# Designing a minibinder for a diphosphokinase

The target is 2-amino-4-hydroxy-6-hydroxymethyldihydropteridine diphosphokinase from Bacillaceae.

Target sequence: MTTAYLSLGANLGERREQLERALSLLSAEDEITVLDVSSFYETKAVGVTDQPDFLNIAAAVDTALSPLNLLEVTQSIEAAIGRERKEKWGPRTIDLDILLYGEEHIDLEALTIPHPRMTERAFVLVPLEEIAPDLRIHGRKIEEWVNEKEDRNDVVKIT

Starting binder: MSEEEEYIANLLRFARIIVRNFTPEEFDEFARKQARKFRKRFGSDGAEEVLRALREIYKERKQ

Computed backbone of the complex, before any changes:
């Protein structure tokens, strides 16, 4: 069993219901146990006034799946939720990203861990800090990464 | 708080998020899987208490 950290995001349609559905599908996997889930966070879309704001959460999971098999599950969940939206054709409305897989460093065409953009994104770091305040990414505490993001205050917890 | 107690607290908080719109069949499958995962991680003690707590959350899901 290895602890992995995921970021989940949705910006179209019924955003909260999609995230709840994704969590349900994750927990339905026999080889995945959801250990913790952050609050829901909303981020204002910058530069486009008619787009809905993103909702993001972080989740900690224990898993016996390999990193690539975990990726296969997260991609399957993204696809399943996309098909459930019968009324709308368009780009995928939910993203599941693998941020960390234990302390492993993976650099494959299909999968890079630690996720290459996680330290650039307040909407990833802020929810992750809530559930993993002692986490280190590239040797630095997550608090330090969050404090460097000028847009961290645009990521607002919704209860 | 012990590792087991923290796990249970997180599981119940997680359940409050996701079971709100479950059918009874979806809930039953979820609860059985959570009890199985609990037994695998901590042994058989406490699994019945986990099931009872999950059922209470489901009963109260719309209140």

Every structure and outcome here comes from computation, not measurement.

## R20M and K37F

Q: Binder Arg20 lies near target Arg16, and Lys37 hydrogen-bonds to the target backbone at Ser27, Glu29 and Ile32. With R20M and K37F, would predicted binding suffer?

A: No, it would hold about steady. The binder shifts, Met20 makes no lasting contact, and Phe37 meets target Leu35 and Asp62. New packing and relief of charge repulsion may offset the lost bonds. The parent sequence stays.

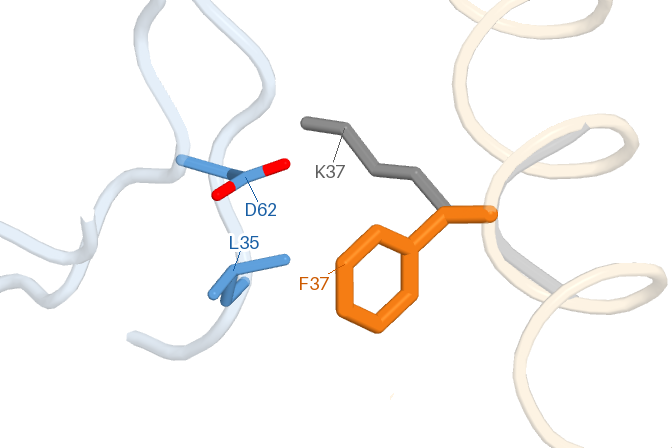
K37F near target Leu35 and Asp62, with the old binder overlaid on the new pose (old side chain gray, new orange, target blue). Each close-up shows one of several predicted models, with close polar atoms joined by dashes; the text counts only contacts that most of the models share.

## I18S and K37W

Q: Binder Ile18 rests on target Leu23 and Ser24, while Lys37 bonds to the target backbone. Does the I18S, K37W design outperform the parent sequence in predicted binding?

A: No, it underperforms badly, with no reliable binding arrangement. Serine offers little nonpolar surface, and tryptophan cannot reproduce lysine's bonds, so either could be responsible.

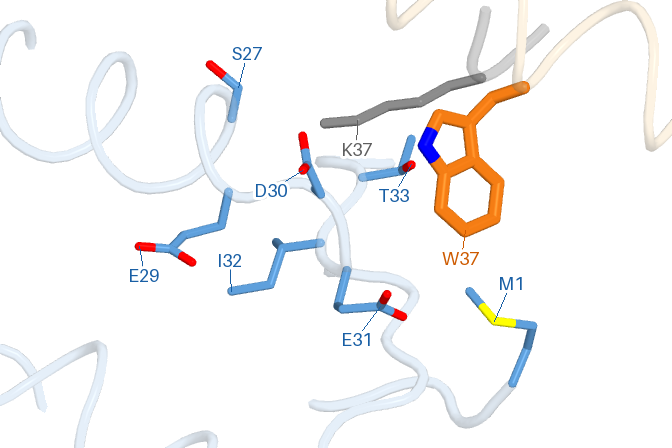
K37W with target Ser27, Glu29, Asp30 and Ile32.

## F14L and K62M

Q: Binder Phe14 touches target Leu23, Ser27, Val34 and Val37; Lys62 has no stable partner. How do F14L and K62M change predicted affinity?

A: They probably raise it, and this design becomes the parent sequence. Leu14 touches only target Val34, and Met62 stays free. Binder Asn21 and Phe30 now reach target Ser24 and Ser27, so the smaller leucine may let the helices settle better.

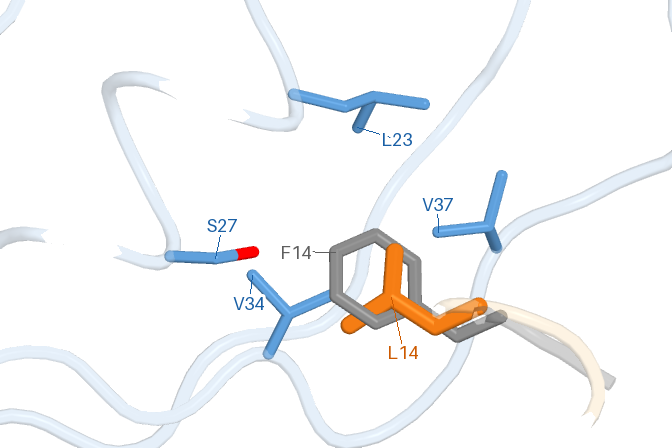
F14L with target Leu23, Ser27, Val34 and Val37.

## L14M, I18N and F30H

Q: Binder Leu14 contacts target Val34, Ile18 contacts Leu23 and Ser24, and Phe30 contacts Ser27. With L14M, I18N and F30H, would predicted binding suffer?

A: Yes, severely. The binder moves, with Met14 on target Leu23 and Val34, His30 on Ser27, and Asn18 hydrogen-bonded to Ser24. That bond may be a poor trade for isoleucine's packing.

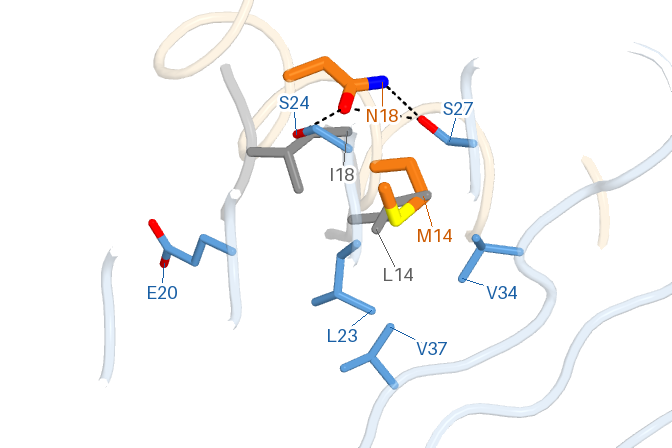
L14M and I18N with target Leu23, Ser24 and Val34.

## R13K and N21L

Q: Binder Arg13 forms a salt bridge with target Asp36 and bonds to the Val37 backbone. Asn21 touches target Ser24 and Arg21, with a backbone hydrogen bond to the latter. Does the R13K, N21L design outperform the parent sequence in predicted binding?

A: Yes, and both substitutions carry forward. Lys13 preserves arginine's contacts, while Leu21 lies against target Glu20 and Arg21, plausibly covering their nonpolar stems. Binder Leu14 also gains target Leu23, and Ile18 trades Leu23 for Glu20.

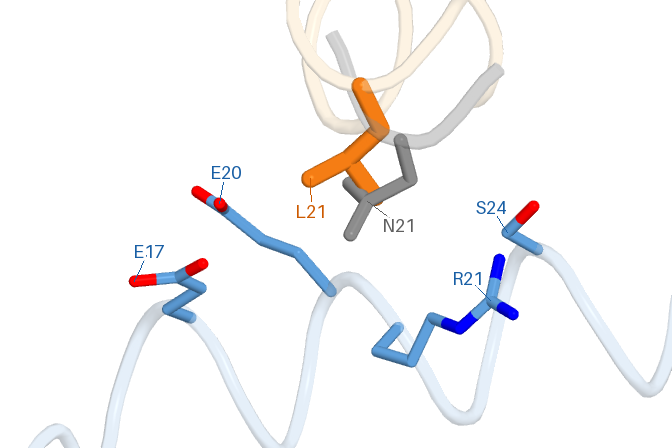
N21L with target Glu20, Arg21 and Ser24.

## K13E and K37I

Q: Binder Lys13 pairs with target Asp36, and Lys37 bonds to the target backbone beside Asp30. How do K13E and K37I change predicted affinity?

A: They probably lower it sharply. Glu13 loses contact, likely repelled by target Asp36. Ile37 touches target Thr33, but its side chain cannot donate hydrogen bonds.

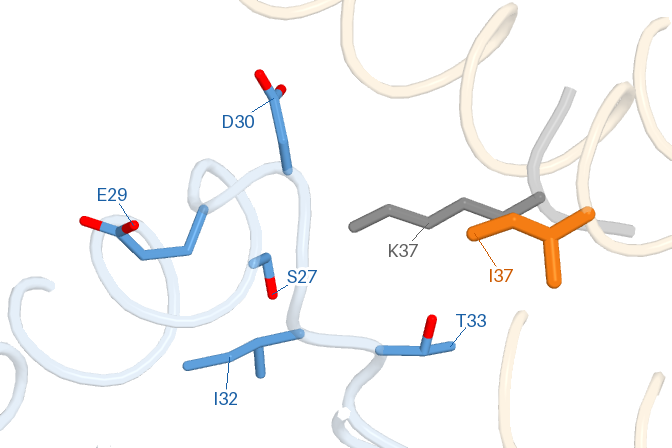
K37I with target Ser27, Glu29, Ile32 and Thr33.

## N10Q and R41N

Q: Binder Asn10 bonds to the backbone of target Leu35, and Arg41 forms a salt bridge with Asp62. With N10Q and R41N, would predicted binding suffer?

A: Yes, greatly, and no dependable complex emerges. Glutamine may be too long for the backbone bond, while the short, neutral asparagine cannot form a salt bridge.

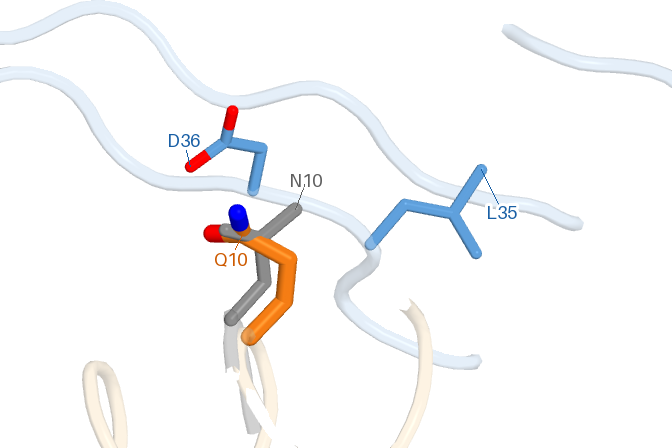
N10Q with target Leu35 and Asp36.

## A9H and I18V

Q: Binder Ala9 has no regular partner; Ile18 touches target Glu20 and Ser24. Does the A9H, I18V design outperform the parent sequence in predicted binding?

A: No, they perform alike, and the parent sequence stays. His9 remains free, and Val18 meets target Leu23 and Ser24. Valine apparently retains enough of isoleucine's branched, nonpolar character.

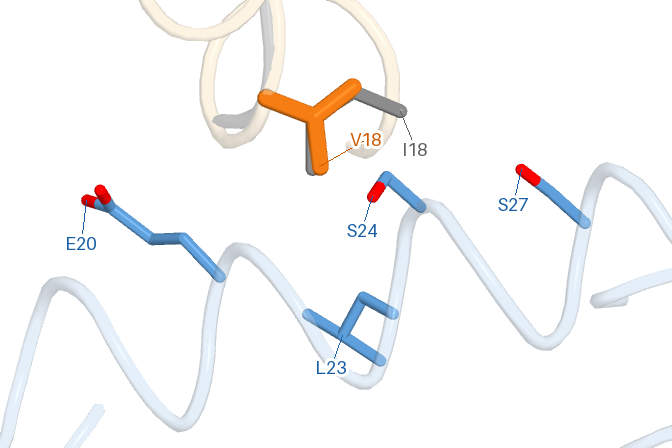
I18V with target Glu20, Leu23 and Ser24.

## L14F and F22D

Q: Binder Leu14 sits on target Leu23 and Val34, while Phe22 grazes Ser24. How do L14F and F22D change predicted affinity?

A: They probably lower it greatly, leaving the binder's placement uncertain. The starting binder accommodates Phe14, so suspicion leans toward Asp22, which might destabilize the binder's loop.

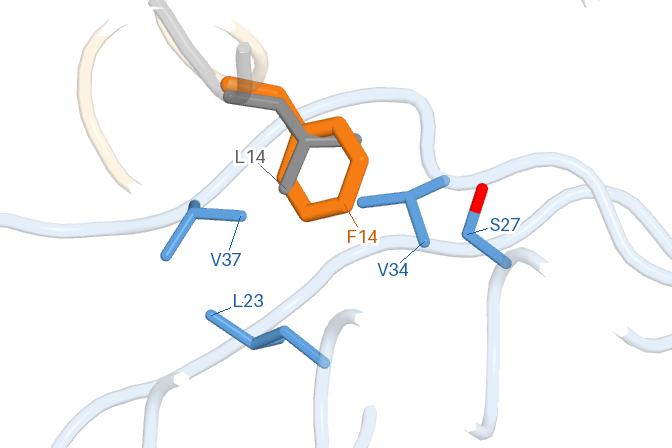
L14F with target Leu23, Ser27, Val34 and Val37.

## I18Y and K33W

Q: Binder Ile18 touches target Glu20 and Ser24; Lys33 pairs with Asp30 and bonds to the Ala28 backbone. With I18Y and K33W, would predicted binding suffer?

A: Yes, heavily, with no convincing fit. Either large ring could crowd the target helix that carries Ser24 and Ala28.

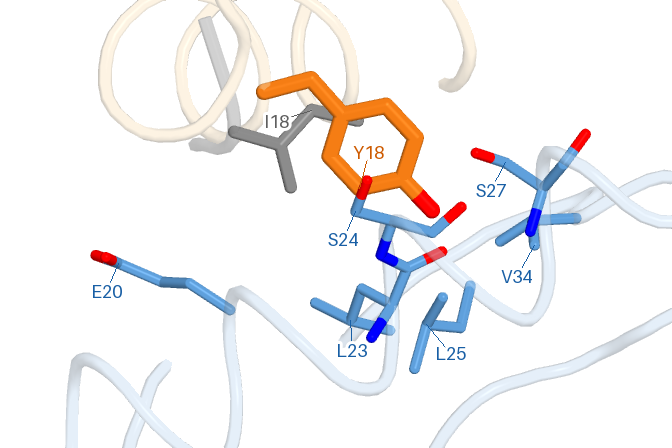
I18Y overlaid on the earlier design's pose, with target Glu20, Leu23 and Ser24.

## L14H and R41T

Q: Binder Leu14 covers target Leu23 and Val34, and Arg41 pairs with Asp62. Does the L14H, R41T design outperform the parent sequence in predicted binding?

A: No, it falls far short and finds no trustworthy position. Polar histidine likely suits the hydrophobic patch poorly, and threonine lacks arginine's reach and charge.

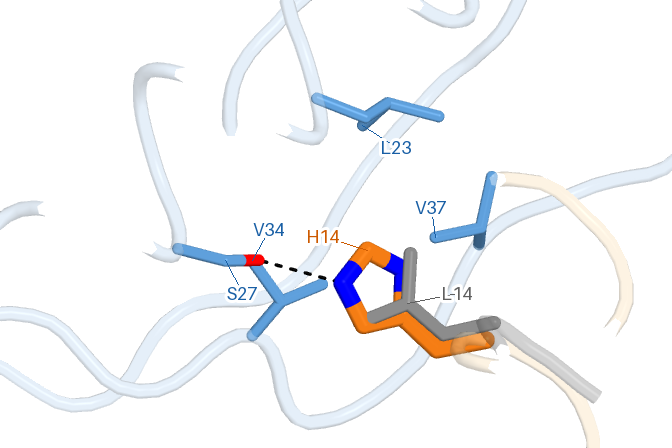
L14H with target Leu23, Ser27, Val34 and Val37.

## K13L, K33Q and R41Y

Q: Binder Lys13, Lys33 and Arg41 form salt bridges with target Asp36, Asp30 and Asp62, respectively. How do K13L, K33Q and R41Y change predicted affinity?

A: They probably lower it steeply. Leu13 loses contact, Gln33 hydrogen-bonds to target Ala28 and Asp30, and Tyr41 bonds to Asp62 and touches Thr33. Neutral contacts apparently cannot make up for losing these charges together.

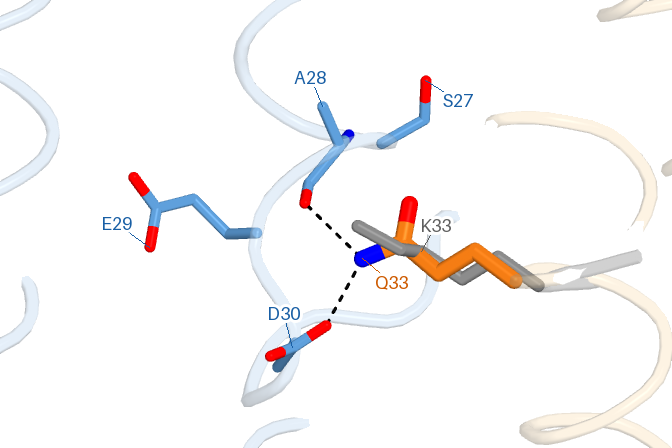
K33Q with target Ala28 and Asp30.

## I18K and K37Q

Q: Binder Ile18 lies against target Glu20 and Ser24, and Lys37 bonds to the target backbone. With I18K and K37Q, would predicted binding suffer?

A: Yes, drastically, and the complex is poorly defined. Lys18 may bury a charge near target Leu23, while glutamine lacks the ammonium group that suits clustered backbone oxygens.

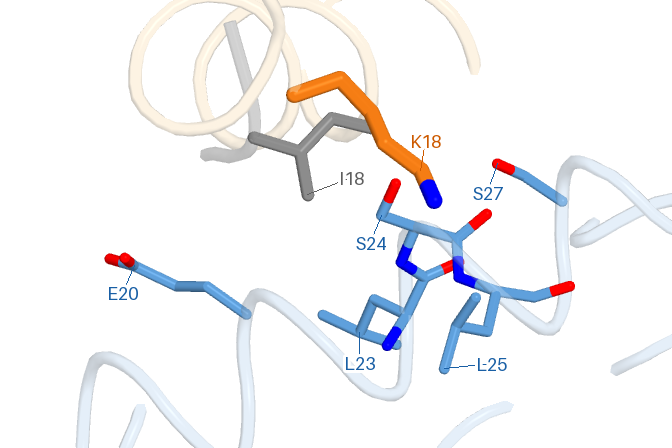
I18K overlaid on the earlier design's pose, with target Glu20, Leu23 and Ser24.

## F30L and R41K

Q: Binder Phe30 only brushes target Ser27, and Arg41 pairs with Asp62. Does the F30L, R41K design outperform the parent sequence in predicted binding?

A: No, it underperforms by a wide margin. Leu30 contacts target Ser27 and Lys41 keeps the salt bridge, though binder Lys37 loses its bond to Ser27. These modest changes do not readily explain so large a drop.

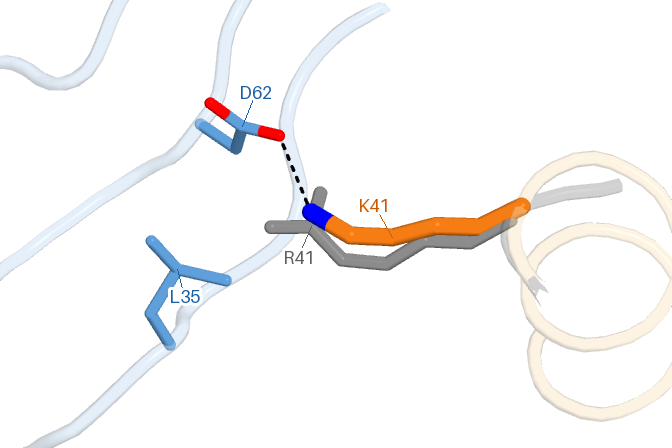
R41K with target Leu35 and Asp62.

## K13R and L14K

Q: Binder Lys13 pairs with target Asp36, and Leu14 rests on Leu23 and Val34. How do K13R and L14K change predicted affinity?

A: They probably lower it greatly, and no credible arrangement appears. Arg13 is tolerated in earlier designs, so the likelier cause is Lys14 bringing charge onto a hydrophobic patch.

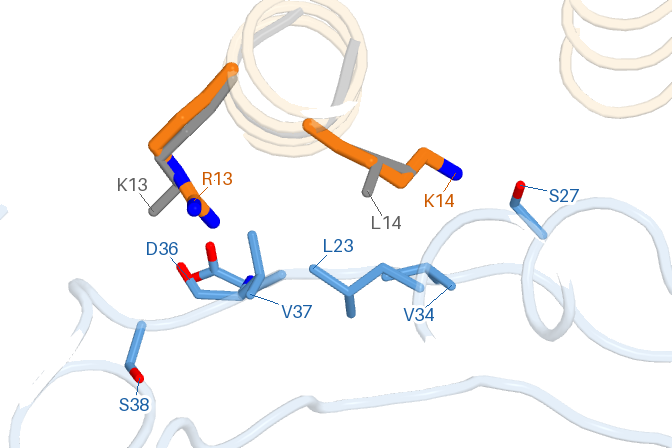
L14K and K13R overlaid on the earlier design's pose, with target Leu23, Val34, Asp36 and Val37.

## Y7S and K13L

Q: Binder Tyr7 lies on target Thr33 and Leu35, while Lys13 engages Asp36 and Val37. With Y7S and K13L, would predicted binding suffer?

A: Yes, substantially. Neither new residue keeps hold of the target strand, presumably because serine is too small and leucine is uncharged.

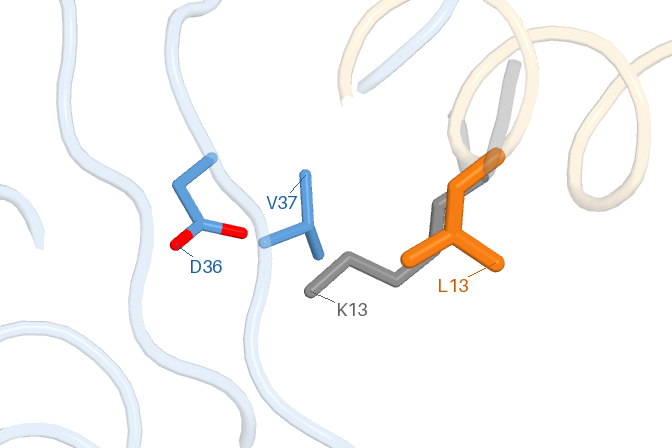
K13L with target Asp36 and Val37.

## K33L, E49R and I57V

Q: Binder Lys33 bonds to target Ala28 and Asp30; Glu49 and Ile57 have no lasting target contacts. Does the K33L, E49R, I57V design outperform the parent sequence in predicted binding?

A: Yes, and all three substitutions are kept. Leu33 gives up the polar bonds and rests on target Ala28, while Arg49 and Val57 remain off the interface. Nonpolar packing may help, as may the removal of Glu49's negative charge, given the acidic target.

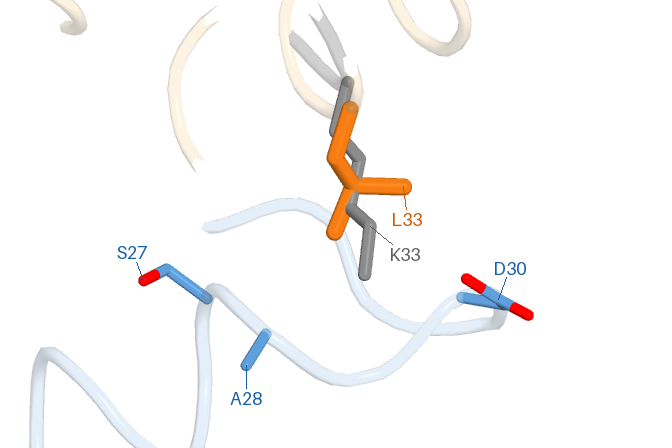
K33L with target Ser27, Ala28 and Asp30.

## What the target wants

The best design carries R13K, F14L, N21L, K33L, E49R, I57V and K62M, and is predicted to bind far better than the starting binder.

Final sequence: MSEEEEYIANLLKLARIIVRLFTPEEFDEFARLQARKFRKRFGSDGAERVLRALREVYKERMQ

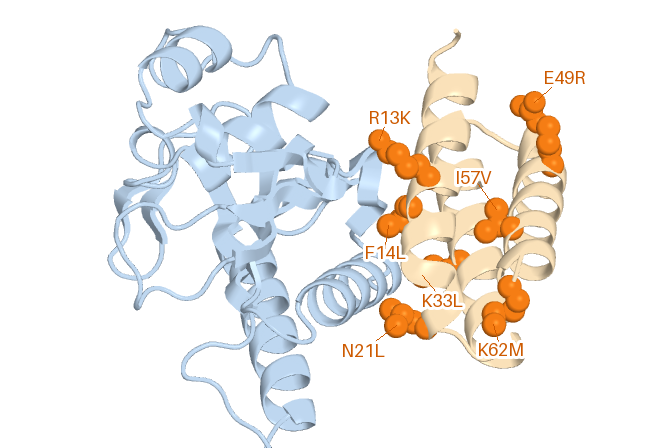
The final complex, with the target pale blue, the binder pale orange and substituted side chains as orange spheres.

The predictions favor a nonpolar center on the binder's first helix: Leu14 on target Leu23 and Val34, Ile17 on Val37 and Phe40, isoleucine or valine at 18 beside Ser24, and Leu21 on Glu20 and Arg21. Binder Tyr7 and Leu33 extend the packing to target Leu35 and Ala28.

Around this center, they favor well-placed polar groups. Binder position 13 suits lysine or arginine opposite target Asp36, and Arg41 pairs with Asp62. Binder Asn10, Gln34 and Lys37 bond to the target backbone, although Phe37 is tolerated in one shifted design.

The predictions argue against polar or charged residues at binder positions 14 and 18, large rings at 18 or 33, losing the positive charge at 13, and replacing Phe30 or Arg41. Because every design combines substitutions, each of these preferences is an inference.